Designing a minibinder against mouse RAD51 homolog 2

The target is DNA repair protein RAD51 homolog 2 from Mus musculus. Its site combines helices near the start of the chain, strands near the end and several loops, offering both hydrophobic and charged side chains.

Target sequence: MSSKKLRRVGLSPELCDRLSRYQIVNCQHFLSLSPLELMKVTGLSYRGVHELLHTVSKACAPQMQTAYELKTRRSAHLSPAFLSTTLCALDEALHGGVPCGSLTEITGPPGCGKTQFCIMMSVLATLPTSLGGLEGAVVYIDTESAFTAERLVEIAESRFPQYFNTEEKLLLTSSRVHLCRELTCEGLLQRLESLEEEIISKGVKLVIVDSIASVVRKEFDPKLQGNIKERNKFLGKGASLLKYLAGEFSIPVILTNQITTHLSGALPSQADLVSPADDLSLSEGTSGSSCLVAALGNTWGHCVNTRLILQYLDSERRQILIAKSPLAAFTSFVYTIKGEGLVLQGHERP

The starting binder, 84 residues in three helices: GLEERLNELAIFFIEVREEFEEEGDISLRKFDELQDRLELLFIRLFGEESKGNYDEELIERSEELMEEIMEFIDEIMEKAERNS

Co-folded model of the target and the binder:
């Protein structure tokens, strides 16, 4: 991984000293911060942060794992570093896929593909390792009532028709996806606190929380000053539990969240049903370990390692953006939703 | 496109600021939306400049708006901390 020190990148000594005051000393940590966090920490304008991100990204070009290095790691029986999305261009930009051992957030307006991505990843996690999967079970915490077994089967059959050629294989994959419904913040935290035993006993290799926004919206008063600290306390505890689980078991953890419906040029048919202010934020008071959270009052994004944003471009086309990643610079891809799940436009291979 | 999104954000920001000044508070939904739109503006500008697209006036206007919104967010968060 890119643990390269920032002072070796050629940045000014003054900038390096400023970053070190926030304990940002290596490229991986620097690249994991949001652009707004970087503007706050560095005191630079947008243009300054734009140039800085470009410079650090180039100097810390992600180390490509050679075919030999990947083979050697798997031969040493190490856990996989990533769960492939099978979206080749996205996997390439993420340098393997959804990272194991850390939190990945998928955010965007309703109907844009958050649940579709989660169901697709659930299928992938159950696949044999010979097909790029984790040969594991999935805990799918559904607060949206959006998961359907029919959609899981449709994606499985459409995306891997040579493997899912019998009802037995479909039933096996379906049985490995353990659906949990949690309707309250307290219920969700209790589920997360007990999840360690379930991960061990069922061989769980992927945890999904789809979505934090629905329970938070129901439980907290809509006004900022009456609720920001309590909401941030809940989110901080949830994030800490999920980070522990991801790290301890070296598994991917995927969270969904909601963003405003007016962030794209297209108006989705379901956009009118969802309020623009569904996103979550964290503060220093909920983390205790991050002064940057308090300074920005930002969404859940401060607590996650990788952030992907889904947006509409028009009625059919959508865009997935890498908004935060310790391994990748900002980039985007156009996709559509089909029977097999998400399909990247212009990056398909025969 | 990008200019339209900038103008919409500017209008939204004015509405949020006026609500906060008149009522002394705002909804968590509007606070979160303001932050999300701000982050997305940065990402869109980064993408356009990285592709070689250039509009100096648009970049400057966007930078000014981002700084104003960040200052406002800081003000709100400091007030929320004092009132806890």
């Amino acid at each position: 991984m890119s643990s390269k020190k920032l002072r070796r990148v050629g940045l000014s000594p003054e900038l390096c000293d400023r970053l070190s005051r926030y304990q940002i000393v290596n490229c991986q940590h620097f690249l994991s911060l949001s652009p707004l966090e970087l503007m706050k920490v560095t005191g630079l304008s947008y243009r300054g942060v734009h140039e800085l991100l470009h410079t650090v990204s180039k100097a810390c070009a992600p180390q490509m794992q050679t075919a030999y290095e990947l083979k050697t790691r798997r031969s040493a029986h190490l856990s996989p570093a990533f769960l492939s999305t099978t979206l080749c261009a996205l996997d390439e930009a993420l340098h393997g896929g959804v990272p194991c051992g850390s939190l990945t957030e998928i955010t965007g307006p309703p109907g844009c593909g958050k649940t579709q991505f989660c169901i697709m990843m659930s299928v992938l996690a159950t696949l044999p390792t010979s097909l790029g999967g984790l040969e594991g079970a999935v805990v799918y915490i559904d607060t949206e009532s959006a998961f359907t077994a029919e959609r899981l089967v449709e994606i499985a059959e459409s995306r891997f028709p040579q493997y899912f050629n019998t009802e037995e294989k479909l039933l096996l994959t379906s049985s490995r996806v353990h659906l949990c419904r949690e309707l309250t913040c307290e219920g969700l935290l209790q589920r997360l606190e007990s999840l360690e035993e379930e991960i061990i006993s069922k061989g769980v290799k992927l945890v999904i929380v789809d979505s934090i926004a629905s329970v938070v919206r129901k439980e907290f008063d809509p006004k900022l000053q009456g609720n920001i600290k309590e909401r941030n306390k809940f989110l901080g505890k949830g994030a800490s539990l999920l980070k522990y689980l991801a790290g301890e078991f070296s598994i991917p953890v995927i969270l969904t969240n909601q963003i405003t419906t007016h962030l794209s040029g297209a108006l989705p048919s379901q956009a009118d049903l969802v309020s623009p202010a569904d996103d979550l934020s964290l503060s220093e008071g909920t983390s205790g370990s991050s002064c940057l959270v308090a300074a920005l009052g930002n969404t859940w994004g401060h607590c996650v390692n990788t952030r992907l944003i889904l947006q509409y471009l028009d009625s059919e086309r959508r865009q997935i953006l890498i908004a935060k990643s310790p391994l990748a610079a900002f980039t985007s891809f156009v996709y559509t939703i089909k029977g097999e799940g998400l399909v990247l436009q212009g990056h398909e291979r025969p | 496109g990008l200019e339209e999104r900038l103008n919409e954000l500017a209008i939204f920001f004015i509405e949020v600021r006026e609500e906060f000044e008149e009522e002394g508070d705002i909804s968590l939904r509007k606070f979160d939306e303001l932050q999300d739109r701000l982050e997305l503006l940065f990402i869109r500008l980064f993408g356009e400049e990285s592709k070689g697209n250039y509009d100096e006036e648009l970049i400057e206007r966007s930078e000014e708006l981002m700084e104003e919104i960040m200052e406002f967010i800081d003000e709100i968060m400091e007030k929320a901390e004092r009132n806890s």

Nothing here is measured in a laboratory: both the structures and the outcomes are computed. Each variant makes one or more swaps in the binder and is compared with the reference, the best design up to that point.

1. What does G47->I do in helix 2, where the glycine has no lasting contact with the target?

Prediction: The variant is predicted to bind much more tightly. The isoleucine rests against target F330 and T331, and binder Q35 and L38 gain contacts with target L36 and M39. A branched hydrophobic side chain probably covers surface that glycine leaves bare, and it may also steady the helix. This variant becomes the reference.

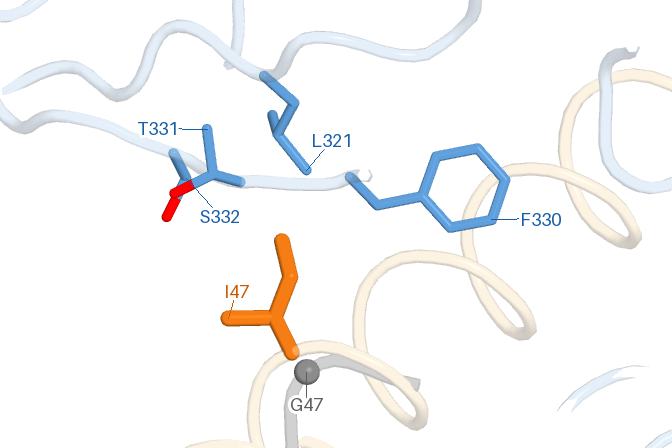
G47->I, with the old residue in gray, the new in orange, and target L321, F330, T331 and S332 in blue. The close-ups each come from a single predicted structure, whose polar contacts are dashed; the description keeps to bonds found in a majority of the models.

2. Binder Q35, in helix 2, lies against target L36 and N298 and hydrogen-bonds to the latter. What follows from Q35->M?

Prediction: Predicted binding is greatly reduced. Methionine only grazes target L36 and A295, and binder L38 loses target M39. Although similar in size to glutamine, methionine has no amide, so the lost hydrogen bonding is a likely cause. The reference keeps Q35.

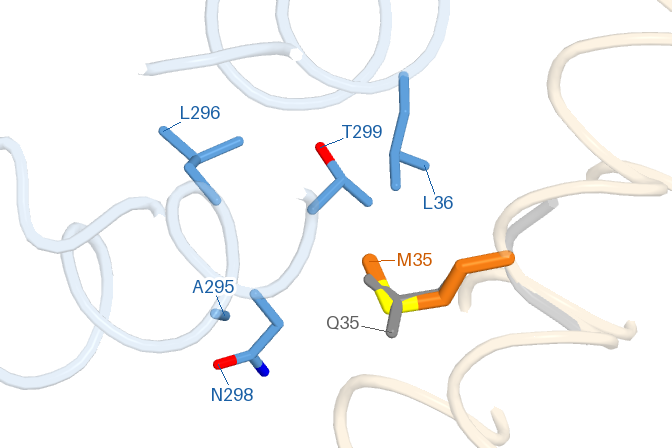
Q35->M beside target L36, A295, L296 and N298.

3. How does E81->D fare near the end of helix 3, where the glutamate just brushes target K229 and L282?

Prediction: Predicted binding is essentially unchanged. The shorter aspartate keeps the charge but makes no persistent contact, suggesting that this peripheral position contributes little. The swap is not kept.

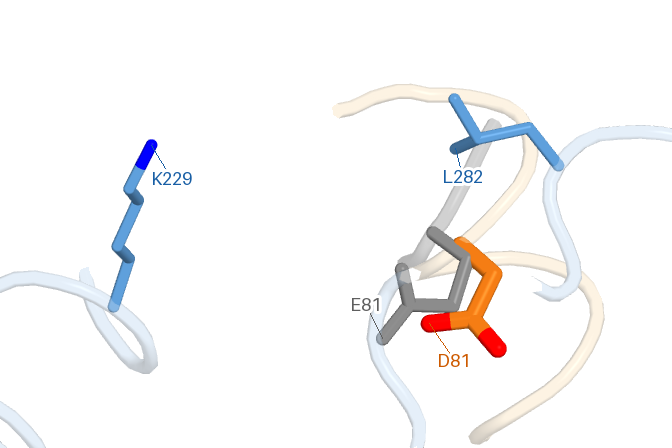
E81->D with target K229 and L282.

4. Binder loop residue I26 shares a backbone hydrogen bond with target L224, while L40 in helix 2 sits on target I309 and Q311. What happens with I26->V and L40->I together?

Prediction: Predicted affinity is higher. V26 keeps the backbone bond and also nestles against target L224, while I40 adds target L321 to the earlier contacts. Elsewhere, binder R5 gains a hydrogen bond to target Q311, and binder D32 loses its salt bridge to target R231. The new hydrophobic shapes may fit more closely, but neither swap can be credited alone. Both join G47->I in the new reference.

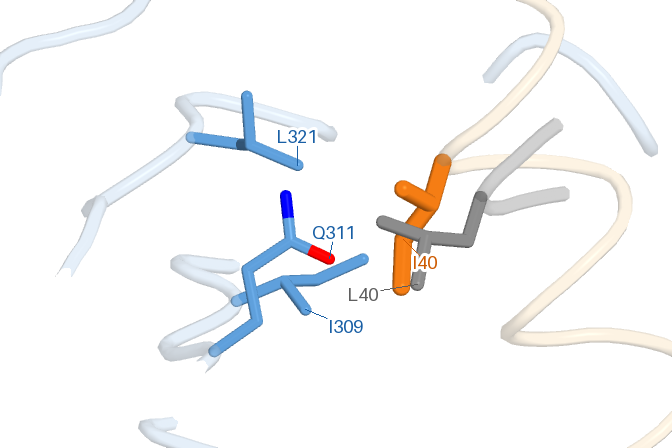
L40->I against target I309, Q311 and L321.

5. In helix 2, binder F46 touches target H50, L53 and F330, and its backbone hydrogen-bonds to target Y46. What is the effect of F46->Y?

Prediction: Predicted affinity stays about level. Tyrosine preserves all these contacts, so the aromatic ring seems to do the work, with the hydroxyl simply tolerated. The reference retains phenylalanine.

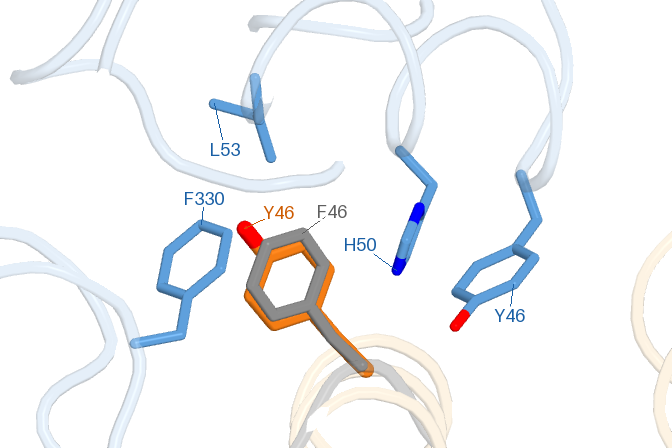
Binder F46->Y among target Y46, H50, L53 and F330.

6. Binder E39 forms a salt bridge with target R307, hydrogen-bonds to target S34 and the L36 backbone, and contacts target P35 and L36. Also in helix 2, binder L45 meets target Y46 through packing and a backbone hydrogen bond. What comes of E39->K with L45->Q?

Prediction: The pair is predicted to weaken binding sharply and is dropped. The binder cannot be placed reliably, so its new contacts are unknown. Lysine would plausibly be repelled by target R307, and glutamine may cover the tyrosine ring less well, but their effects cannot be separated.

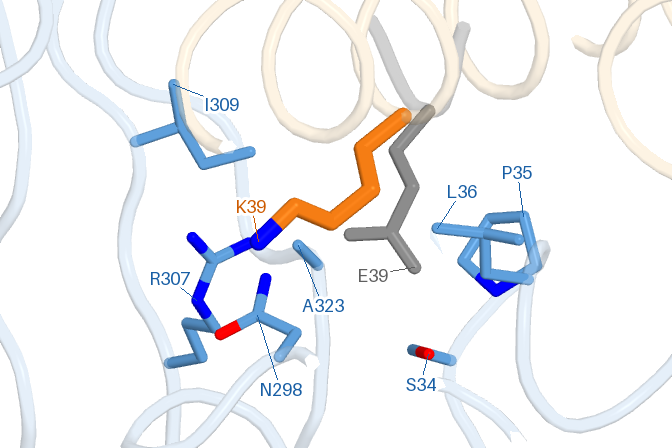
E39->K, overlaid on the reference pose, near target S34, P35, L36 and R307.

7. What does M66->L do in helix 3, where the methionine leans on target M39?

Prediction: This variant is predicted to bind far more weakly. Leucine contacts target Y46 instead, binder L38 also loses target M39, and binder Q35 loses its hold on target L36 and the L296 backbone. Flexible, unbranched methionine may fit here in a way that leucine cannot, despite their similar hydrophobicity. M66 stays.

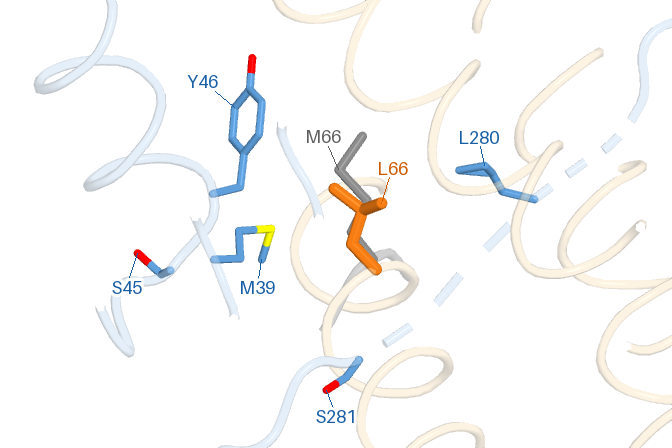
M66->L near target M39, S45 and Y46.

8. Binder loop residue S27 lightly contacts target P222 and K223, and I59 in helix 3 rests on target Y46 and R47. How does S27->D with I59->A turn out?

Prediction: Predicted affinity is much lower, and neither swap is kept. The binder shifts on the target, with D27 skimming target P222 and A59 retaining target Y46 but losing R47. Removing most of the isoleucine's bulk could loosen the packing of helix 3, though the added charge may also contribute.

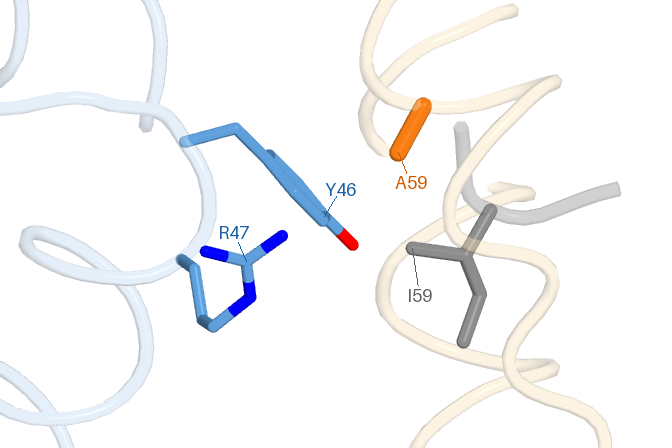
I59->A beside target Y46 and R47.

9. Binder F46 lies against target H50, L53 and F330, while I76 in helix 3 touches target L224. What if F46->Y is combined with I76->V?

Prediction: There is little change in predicted binding. Tyrosine again keeps the ring's contacts, and valine still reaches target L224. Since F46->Y is neutral alone, position 76 appears able to spare a carbon. The reference stands.

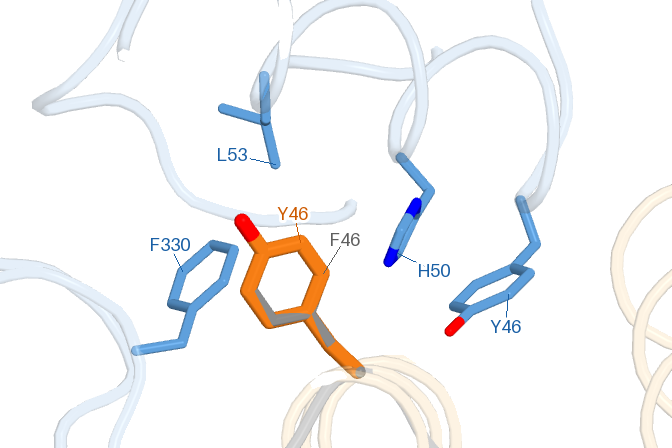
Binder F46->Y in the double variant, with target Y46, H50, L53 and F330.

10. In helix 2, binder R44 makes only glancing contact with target Q311, L313, Q319 and L321. What does R44->N bring?

Prediction: The variant is predicted to bind about as tightly as the reference and is not adopted. Asparagine hydrogen-bonds to target Q319. Such a bond may merely replace one to water, which would explain the lack of a net gain.

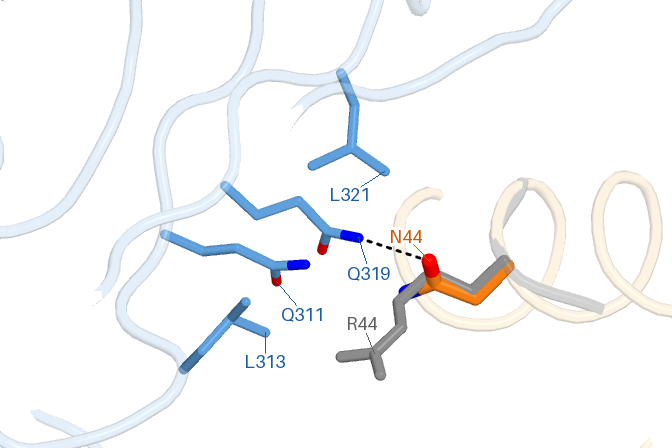
R44->N with target Q311, L313, Q319 and L321.

11. Binder S27 sits at the fringe of target P222 and K223, and R29 in helix 2 touches and hydrogen-bonds to target T260. What results from S27->D plus R29->D?

Prediction: Predicted binding is roughly unchanged, so the reference remains. D27 keeps the same faint contacts, while D29 leaves target T260 and just reaches target R217. The arginine's bond seems dispensable. Tolerance of D27 here also points toward I59->A as the trouble in variant 8, without proving it.

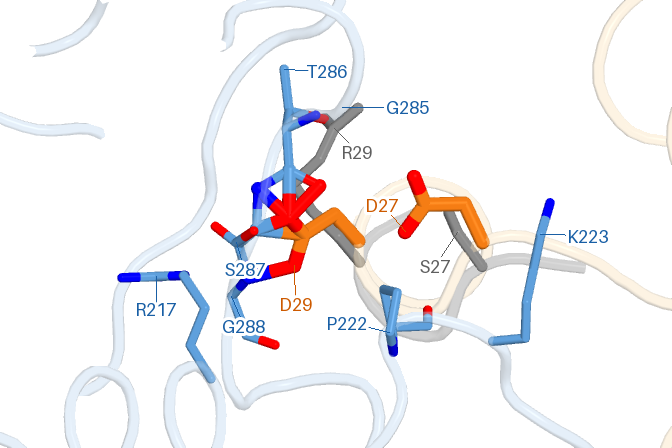
R29->D and S27->D near target R217, P222 and K223.

12. Binder F42, in helix 2, is surrounded by target P35, M39, Y46, V49 and F330. How does the design respond to F42->M?

Prediction: The swap is predicted to weaken binding greatly. Methionine touches target P35, L36, M39 and Y46 but misses V49 and F330, and binder Q35 and L38 lose contacts too. The broad ring probably fills this hydrophobic pocket better than a slender chain can. F42 is retained.

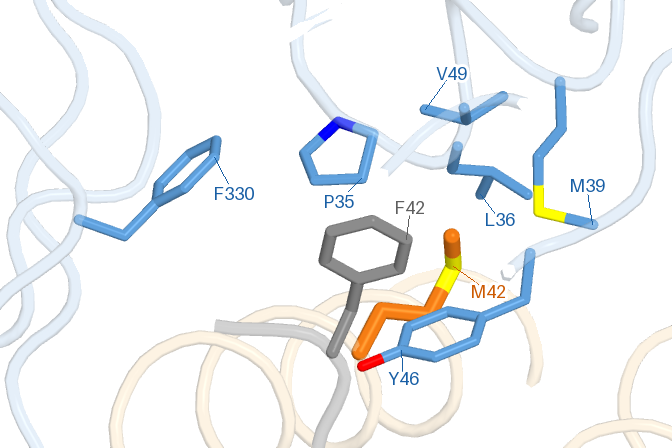
F42->M among target P35, L36, M39, Y46, V49 and F330.

13. Binder loop residue D25 lies against target K223 and Q225 and hydrogen-bonds to the Q225 backbone. In helix 3, binder M70 covers target L36, M39 and K40. What happens with D25->H and M70->S?

Prediction: Predicted binding is much reduced, and both swaps are set aside. Histidine finds no stable contact, serine scarcely reaches target L36, and binder E19 and E23 lose their salt bridges to target K223. Either a loosened loop or the missing hydrophobic bulk could be responsible, or both.

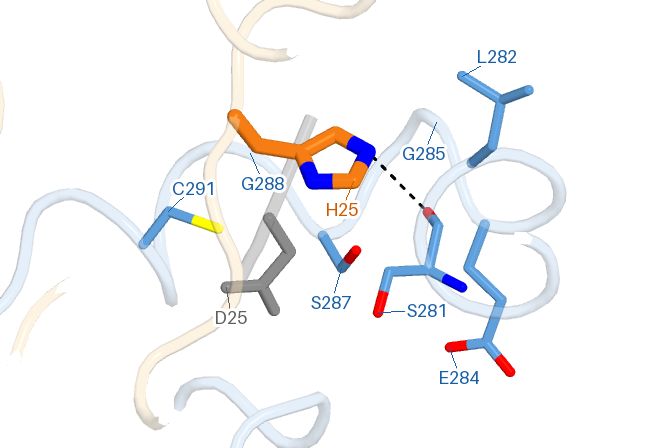
D25->H with target S281, L282, E284 and S287.

14. What does R29->D do alone, given the arginine's packing and hydrogen bond with target T260?

Prediction: Predicted affinity is about the same. Aspartate still touches target T260 but makes no hydrogen bond, which supports the inference that neither this bond nor the positive charge is needed. The swap is not carried forward.

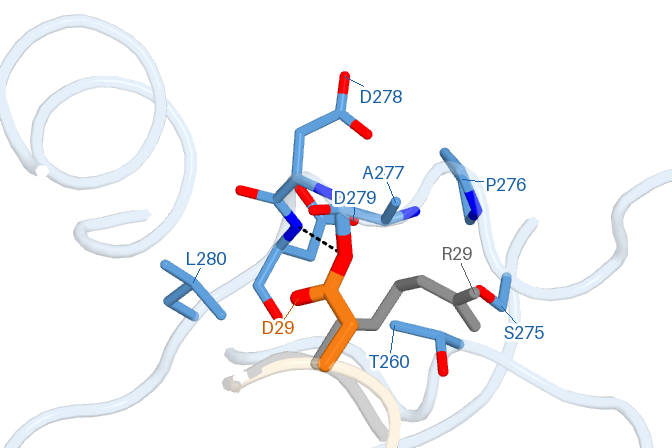
R29->D with target T260, D278 and D279.

15. Binder D25 contacts target K223 and Q225, while binder I47 spans target F330, T331 and S332. Where do D25->Q and I47->T lead?

Prediction: The variant is predicted to bind more weakly and is not kept. The binder shifts, Q25 has no consistent partner, and T47 only brushes the isoleucine's former neighbours. The backbone bond between binder V26 and target L224 also disappears. A smaller, more polar residue at 47 and the lost charge at 25 are both plausible causes.

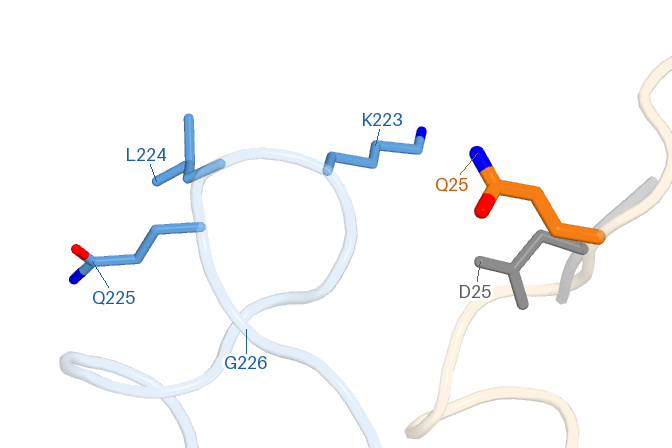
D25->Q beside target K223, L224, Q225 and G226.

16. Binder E23, in helix 1, forms a salt bridge with target K223, and binder E39 pairs with target R307 while hydrogen-bonding to target S34 and L36. What is the effect of E23->L with E39->Q?

Prediction: Predicted affinity is far lower, leaving the reference in place. The binder adopts a different pose, in which L23 has no sustained contact and Q39 hydrogen-bonds to the backbone of target A323. Losing the charge pairs is the likely reason, although the share of each swap is unknown.

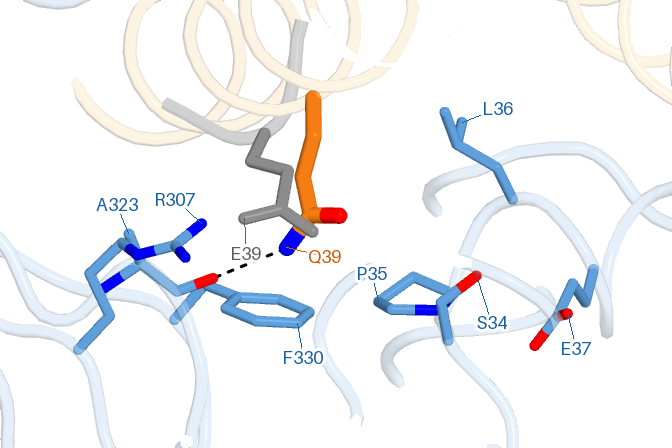
E39->Q near target S34, L36, R307 and A323.

The best design overall is variant 4, which carries G47->I, I26->V and L40->I. It is predicted to bind much more tightly than the start, and its interface is modelled with confidence.

Final sequence: GLEERLNELAIFFIEVREEFEEEGDVSLRKFDELQDRLEILFIRLFIEESKGNYDEELIERSEELMEEIMEFIDEIMEKAERNS

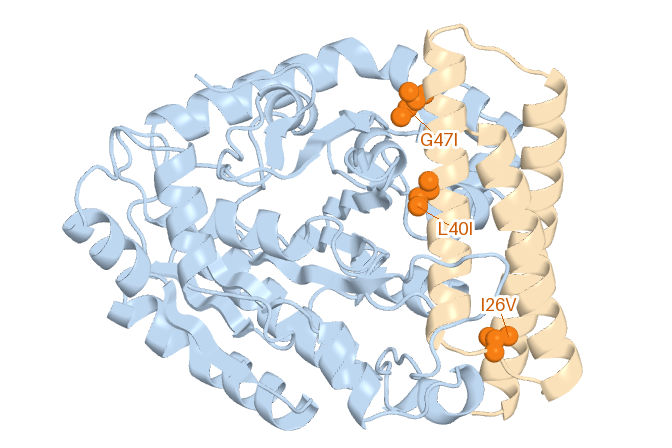
The final complex, with the target pale blue, the binder pale orange and the side chains from I26->V, L40->I and G47->I as orange spheres.

What does this target want from a binder? The predictions favor a hydrophobic face on helix 2: isoleucine at 47 over target F330 to S332, phenylalanine at 42 in the pocket around target P35 and V49, and either phenylalanine or tyrosine at 46. Binder V26 and I40 are favored as a pair. On helix 3 they favor methionine at 66 against target M39 and, on the evidence of double swaps only, hydrophobic bulk at 59 and 70.

Among polar residues, they favor a hydrogen-bonding glutamine at binder position 35. Double swaps also suggest keeping glutamate at 39 opposite target R307, and acidic residues at 23 and 25 beside target K223 and Q225. Binder positions 27, 29, 44, 76 and 81 tolerate the swaps tried in at least one variant. The predictions argue against trimming the main hydrophobic contacts, neutralizing or reversing those acidic residues, and assuming that similar side chains are interchangeable in a closely packed spot.